The target is a DUF4326 domain-containing protein from Cyanophyceae.

Target sequence: MLKVVNGKRSGFIGKDVIYIGRANRYHCLSESVLRNQFVIGSDGNRDEVIEKYRRWLWLQVKAGLNGQNHQVFQEIVIISQLVKASAEIKLACYCVPEKCHGDVIKRCIEWMIESGI

Starting nanobody, numbered sequentially along the chain: EVQLVESGGGVVQPGGSLRLSCAASGFTISTGISYWYRQAAGIERELIARIDGGGTTTYVDSVKGRFTISRDNSENTMYLQMNSLRAEDTGLYYCAKILIGDEPFTSRKIWGQGTLVTVSS

Predicted structure:
Amino acid sequence: MLKVVNGKRSGFIGKDVIYIGRANRYHCLSESVLRNQFVIGSDGNRDEVIEKYRRWLWLQVKAGLNGQNHQVFQEIVIISQLVKASAEIKLACYCVPEKCHGDVIKRCIEWMIESGI
Amino acid sequence: EVQLVESGGGVVQPGGSLRLSCAASGFTISTGISYWYRQAAGIERELIARIDGGGTTTYVDSVKGRFTISRDNSENTMYLQMNSLRAEDTGLYYCAKILIGDEPFTSRKIWGQGTLVTVSS
Repeated sequence: MLKVVNGKRSGFIGKDVIYIGRANRYHCLSESVLRNQFVIGSDGNRDEVIEKYRRWLWLQVKAGLNGQNHQVFQEIVIISQLVKASAEIKLACYCVPEKCHGDVIKRCIEWMIESGI
Repeated sequence: EVQLVESGGGVVQPGGSLRLSCAASGFTISTGISYWYRQAAGIERELIARIDGGGTTTYVDSVKGRFTISRDNSENTMYLQMNSLRAEDTGLYYCAKILIGDEPFTSRKIWGQGTLVTVSS
């Protein structure tokens, strides 16, 4: 089971918790390779930013499946393996209940598992 | 039209070897992920070997060290070399391919018709 959670409520760190955000000094969190590089405002509204992230992640995943094993693809594969092995994995961001790039990552992982990738 | 066609199945004694072929048409075998599955009578189809676009291979424990998946891009063909065959390897062998869609997180899996391997003691 894979969930997107608000790290302020559920924690940003833990055995089954994966931080997916930008570097955050106040919470002592290093930048995730899965962070959303697209910014609401300069890159569009929330929906547009999420769509840009969705297209970008898809390009990373396709490249990885074709042998270009980048850090982003490596992280996606690791999360997929953890989800297969565990009852619950949490993607921690700041956005819940608002939609965010975490929902895209969740859909990507679900697709990989459903497809037998 | 996309198609996978298996060949090379047959009857072999225990300890013997066979090489299965999976010829692809309508797409390039070298990109993305390709699979070999097998199905014994009355049992669900089992994944046995996998090769990704980078050439990384994985196998189920029951065939590790005995089976080798490979491909020849110039022939657009994938192979399964099967050595040290056992009676329990008897079954219908399928190749399969995930074709990746243009829309994010879409794909379809395509299958060959299968080739029969019988390991007769």

Every structure here is a computed model, and every gain, loss or tie is an estimate rather than a measurement.

The first variant changes the binder's CDR3 from P to Y at position 104, and predicted affinity is essentially unchanged. Like proline, tyrosine lies against target R54, R55 and W58, and it adds a hydrogen bond to target E51. That may be offset by the loss of backbone hydrogen bonds at binder G53 and D102 and the salt bridge at binder E103. Proline stays.

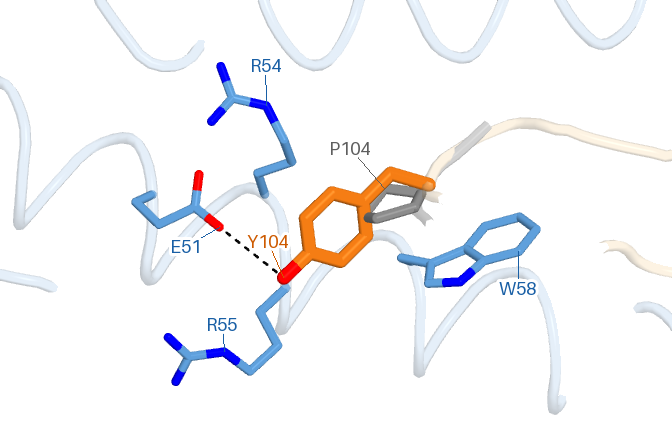
P to Y at position 104, with the old side chain gray, the new one orange, and target E51, R54, R55 and W58 blue. These views use one predicted model apiece and draw its polar contacts as dashes; the text follows the consensus of the predictions, so the two can differ.

I to L at position 100, also in CDR3, is predicted to boost binding. Both isomers touch target W58, K62, L65 and W111, so leucine's shape may simply suit this largely hydrophobic patch better. Binder E103 also gains a salt bridge to target R54 and a backbone hydrogen bond to W58. This becomes the current lead.

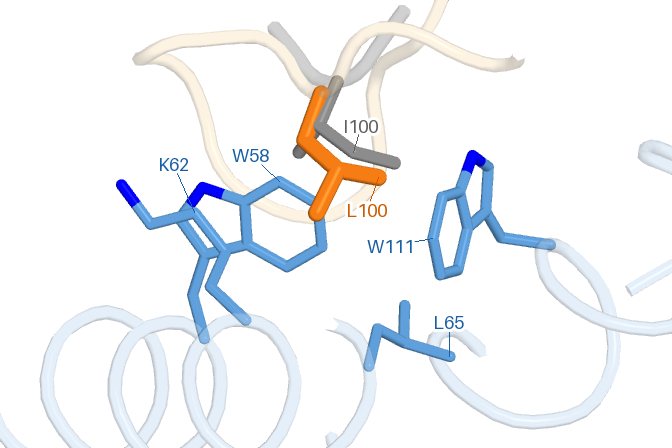
I to L at position 100, among target W58, K62, L65 and W111.

Combining T to Y at position 31, E to I at position 103 and T to M at position 106 makes no appreciable difference to the ranking. In CDR1, Y31 rests more fully on target N66. In CDR3, I103 gives up the salt bridges to target R54 and R55, while M106 remains peripheral. A new salt bridge from binder D102 to target K62 may compensate. None is kept.

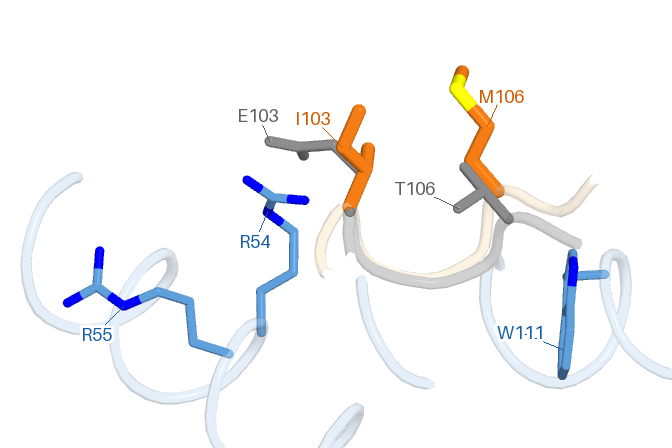
E to I at position 103 and T to M at position 106, with target R54, R55 and W111.

G to R at position 54, in CDR2, ties with the current lead. Glycine only grazes target G67, whereas arginine lies along G67 and N69. Covering more of this loop brings no evident benefit, and glycine remains.

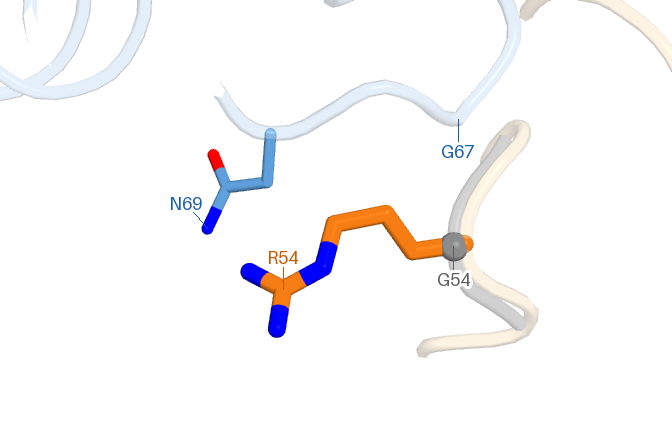
G to R at position 54, beside target G67 and N69.

With P to L at position 104, predicted affinity decreases sharply. Leucine still meets target R54, R55 and W58, but binder G101 and D102 lose their backbone hydrogen bonds to W58, and binder E103 its salt bridge to R54. Proline, which is retained, may help shape the loop, although the tolerated tyrosine shows it is not indispensable.

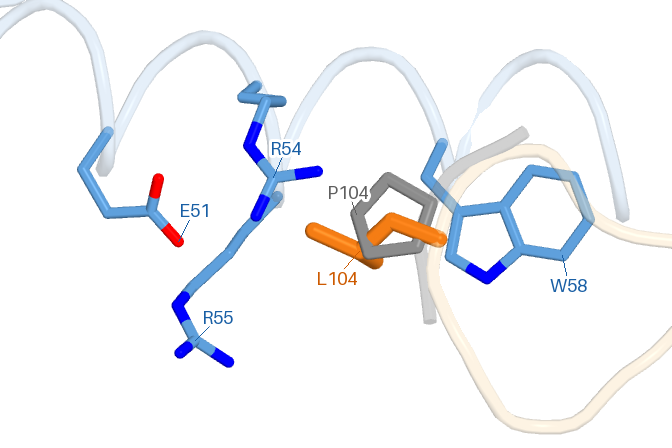
P to L at position 104, with target E51, R54, R55 and W58.

G to E at position 53, in CDR2, ranks worse and is dropped. Glycine sits lightly against target L65, N66 and G67. Glutamate presses on N66, and hydrogen bonds from binder G32, Y35 and E103 disappear, suggesting that a side chain here disturbs the surrounding fit.

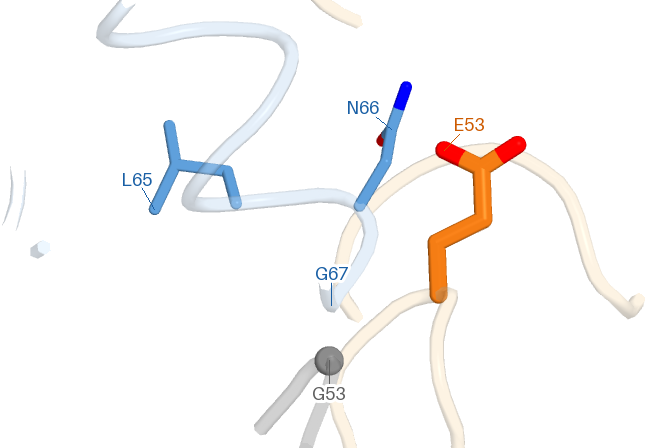
G to E at position 53, facing target L65, N66 and G67.

Together, G to F at position 54, E to H at position 103 and P to D at position 104 give a predicted loss. Phenylalanine spreads over the target surface around G67 and F73, and aspartate pairs with target R54. However, histidine forfeits glutamate's salt bridges, and the backbone of binder G101 and D102 lets go of target W58. The mutations cannot be judged separately here, and all are discarded.

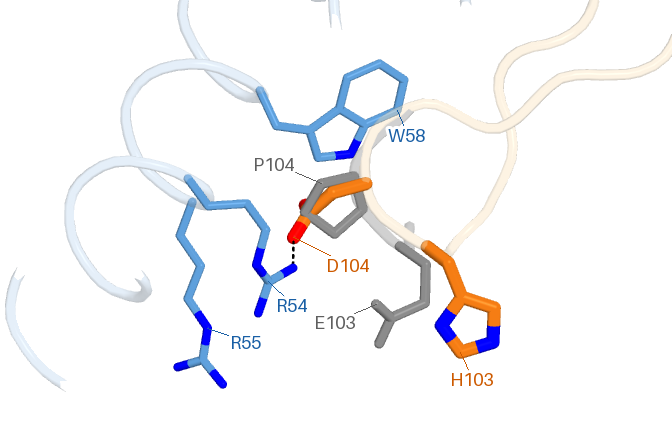
P to D at position 104 and E to H at position 103, with target R54, R55 and W58.

I to L at position 98, in CDR3, is superior by the score. Isoleucine leans only on target I117, while leucine also reaches W111 and S115. The broader packing appears to outweigh lost backbone hydrogen bonds at binder E103 and F105, as well as the approach of binder R50 to the similarly positive target K84. The current lead now carries both leucines.

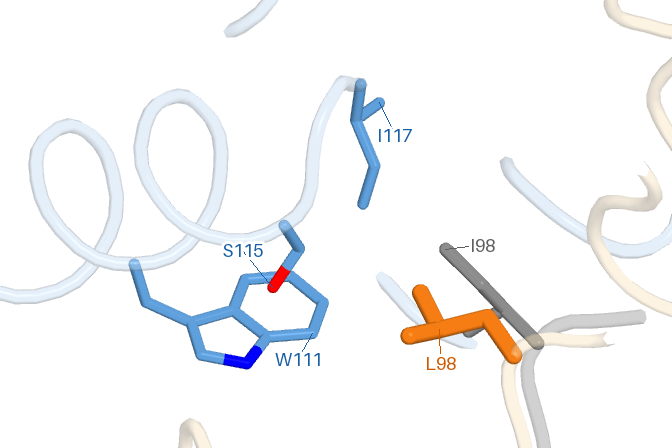
I to L at position 98, against target W111, S115 and I117.

On this background, G to R at position 54 is predicted to diminish binding. Arginine turns a glancing contact with target G67 into a fuller one, and binder E103 and F105 regain their backbone hydrogen bonds. These contacts do not explain why a previously neutral mutation now carries a cost. Glycine is kept.

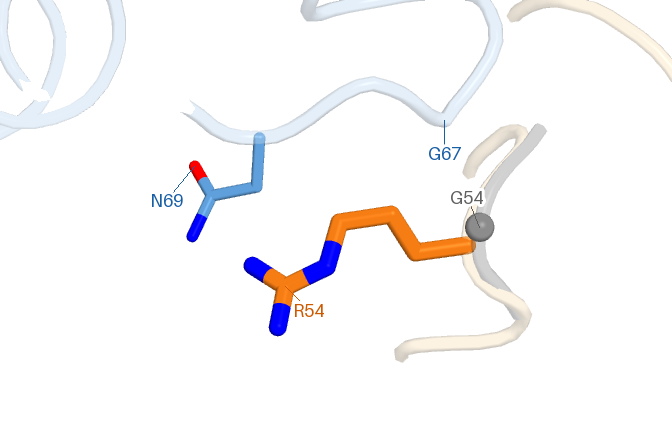
G to R at position 54, near target G67 and N69.

I to V at position 33, in CDR1, leaves predicted affinity about level. Isoleucine brushes target I117, whereas the smaller valine settles against target L65. This looks like an even trade of hydrophobic contacts, and the current lead stands.

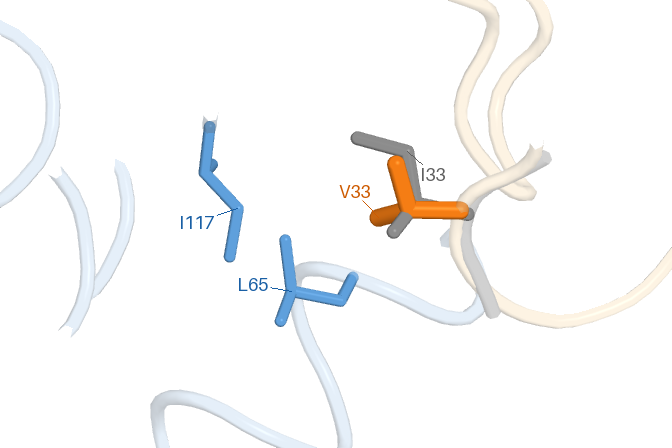
I to V at position 33, with target L65 and I117.

G to A at position 53 is inferior by the score and is set aside. Alanine touches target N66, but glycine's main-chain hydrogen bond with the target's L65 backbone is gone. Even a methyl group seems to hinder the close approach of these loops, despite hydrogen bonds gained in CDR3.

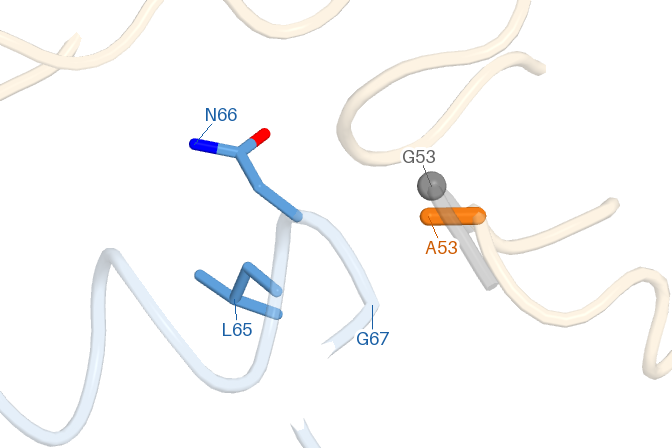
G to A at position 53, next to target L65, N66 and G67.

L to Q at position 100 brings a large predicted loss. Glutamine keeps contact with target W58, K62 and L65 but not W111, and binder E103 loses its salt bridge to target R54. A polar amide is probably costly to bury among these aromatic and aliphatic groups, so leucine stays.

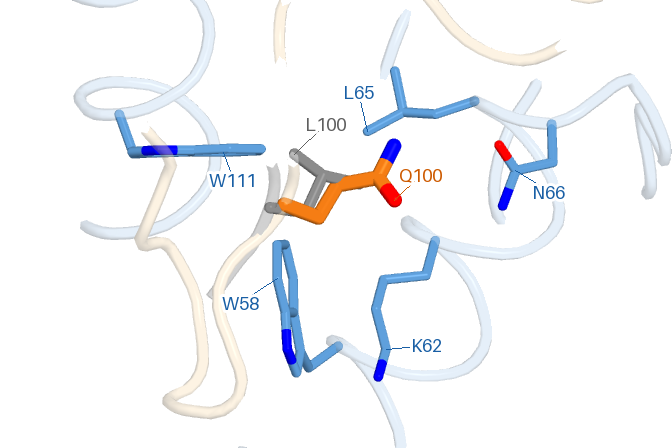
L to Q at position 100, among target W58, K62, L65, N66 and W111.

With T to S at position 28, G to S at position 32 and I to V at position 33, all in CDR1, predicted affinity increases. Binder residue 28 has no lasting target contact in either form, S32 preserves the backbone hydrogen bond to target N66, and V33 only skims target L65 and I117. Binder E103 trades its salt bridge with target R54 for a backbone hydrogen bond to W58. The contacts offer no clear explanation, though valine's neutrality alone suggests that a serine or the combination matters. All three join the current lead.

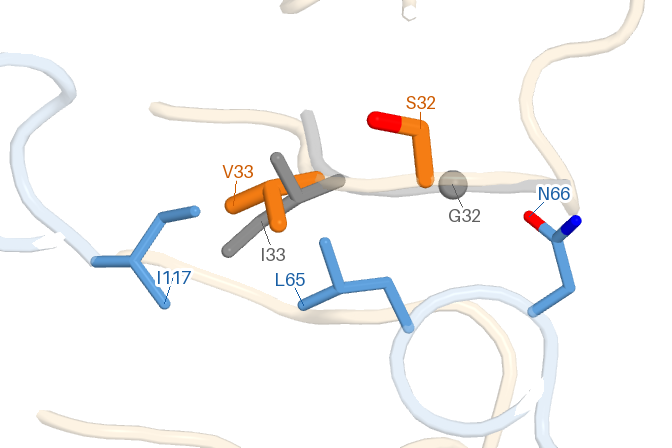
G to S at position 32 and I to V at position 33, with target L65, N66 and I117.

G to Y at position 101, in CDR3, ranks about the same and is not adopted. Either residue bonds to target W58 through its backbone, and the ring finds no partner on the target. Salt bridges gained by binder D102 and E103 may balance the lost contact between binder L100 and target L65.

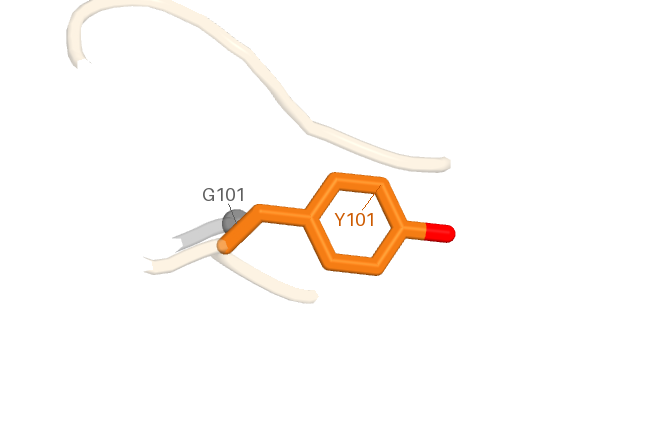
G to Y at position 101, with no target residue near enough to draw.

P to D at position 104, now on its own, is predicted to diminish binding. Aspartate keeps proline's neighbours and forms a salt bridge with target R54, but binder E103 loses its bridge to target R55, and binder L98 parts from target W111. Complementary charge apparently does not repay those changes, and proline remains.

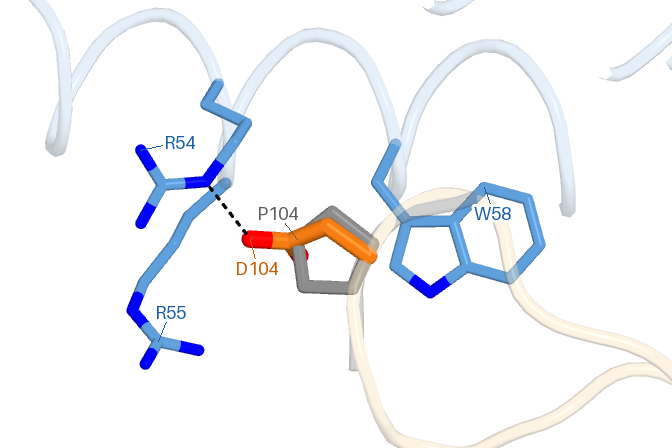
P to D at position 104, beside target R54, R55 and W58.

R to N at position 50, in CDR2, is neutral by the score. Asparagine removes the positive charge near target K84 and still bonds to the backbone of target G116, but gives up arginine's hydrogen bond and packing with target I117. The effects plausibly cancel, and arginine is retained.

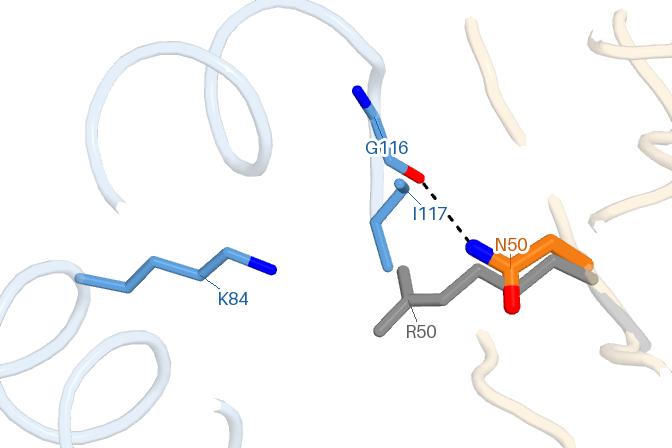
R to N at position 50, with target K84, G116 and I117.

The variant with Y to T at position 35, G to V at position 53 and K to L at position 109 ranks far worse and is rejected. Binder Y35 in CDR1 and K109 in CDR3 both hydrogen-bond to the backbone of target S115, while their replacements make no stable contact. Valine touches target L65 but lacks glycine's main-chain bond to it. Any of these losses could contribute.

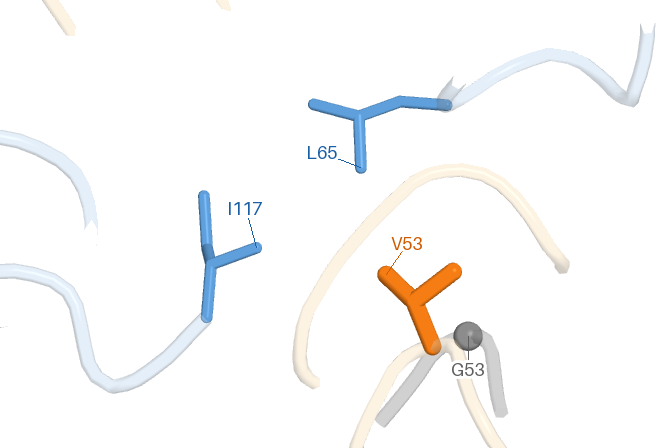
G to V at position 53, with the old binder overlaid on the new pose, near target L65 and I117.

D to Y at position 102, in CDR3, has little effect on predicted affinity. The hydrogen bond to target W58 comes from the binder backbone and survives, which probably explains why such different side chains serve equally. The current lead is unchanged.

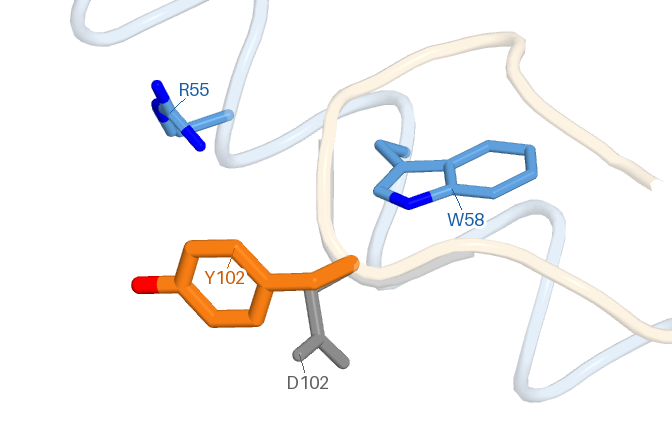
D to Y at position 102, near target R55 and W58.

The best design overall carries T to S at position 28, G to S at position 32, I to V at position 33, and I to L at positions 98 and 100. It ranks far better than the start, and its interface is modelled with confidence.

Final sequence: EVQLVESGGGVVQPGGSLRLSCAASGFSISTSVSYWYRQAAGIERELIARIDGGGTTTYVDSVKGRFTISRDNSENTMYLQMNSLRAEDTGLYYCAKLLLGDEPFTSRKIWGQGTLVTVSS

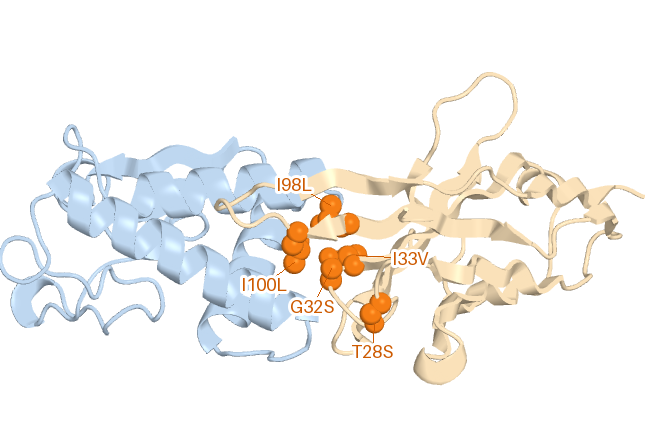
The final complex, with the target pale blue, the binder pale orange and the side chains that differ from the start as orange spheres.

The predictions favor a binder whose CDR3 lays hydrophobic side chains over the target helices bearing W58 and W111. Leucine is preferred to isoleucine at binder positions 98 and 100, and binder F105, never varied, contacts both tryptophans. Proline is unsurpassed at binder position 104, although tyrosine ties with it. Binder positions 101 and 102 hold target W58 through their backbones, and each tolerates tyrosine. Binder E103 pairs with target R55, but its contribution is never isolated.

Around that core, the models favor glycine at binder position 53, close to the target's L65 backbone. They also appear to favor hydrogen-bond donors such as binder Y35 and K109 near target S115, though these are changed only in combination. The things to avoid in the binder are a polar residue like glutamine at 100, leucine or aspartate at 104, and a side chain at 53. Extra bulk at 54 adds contact with no predicted gain.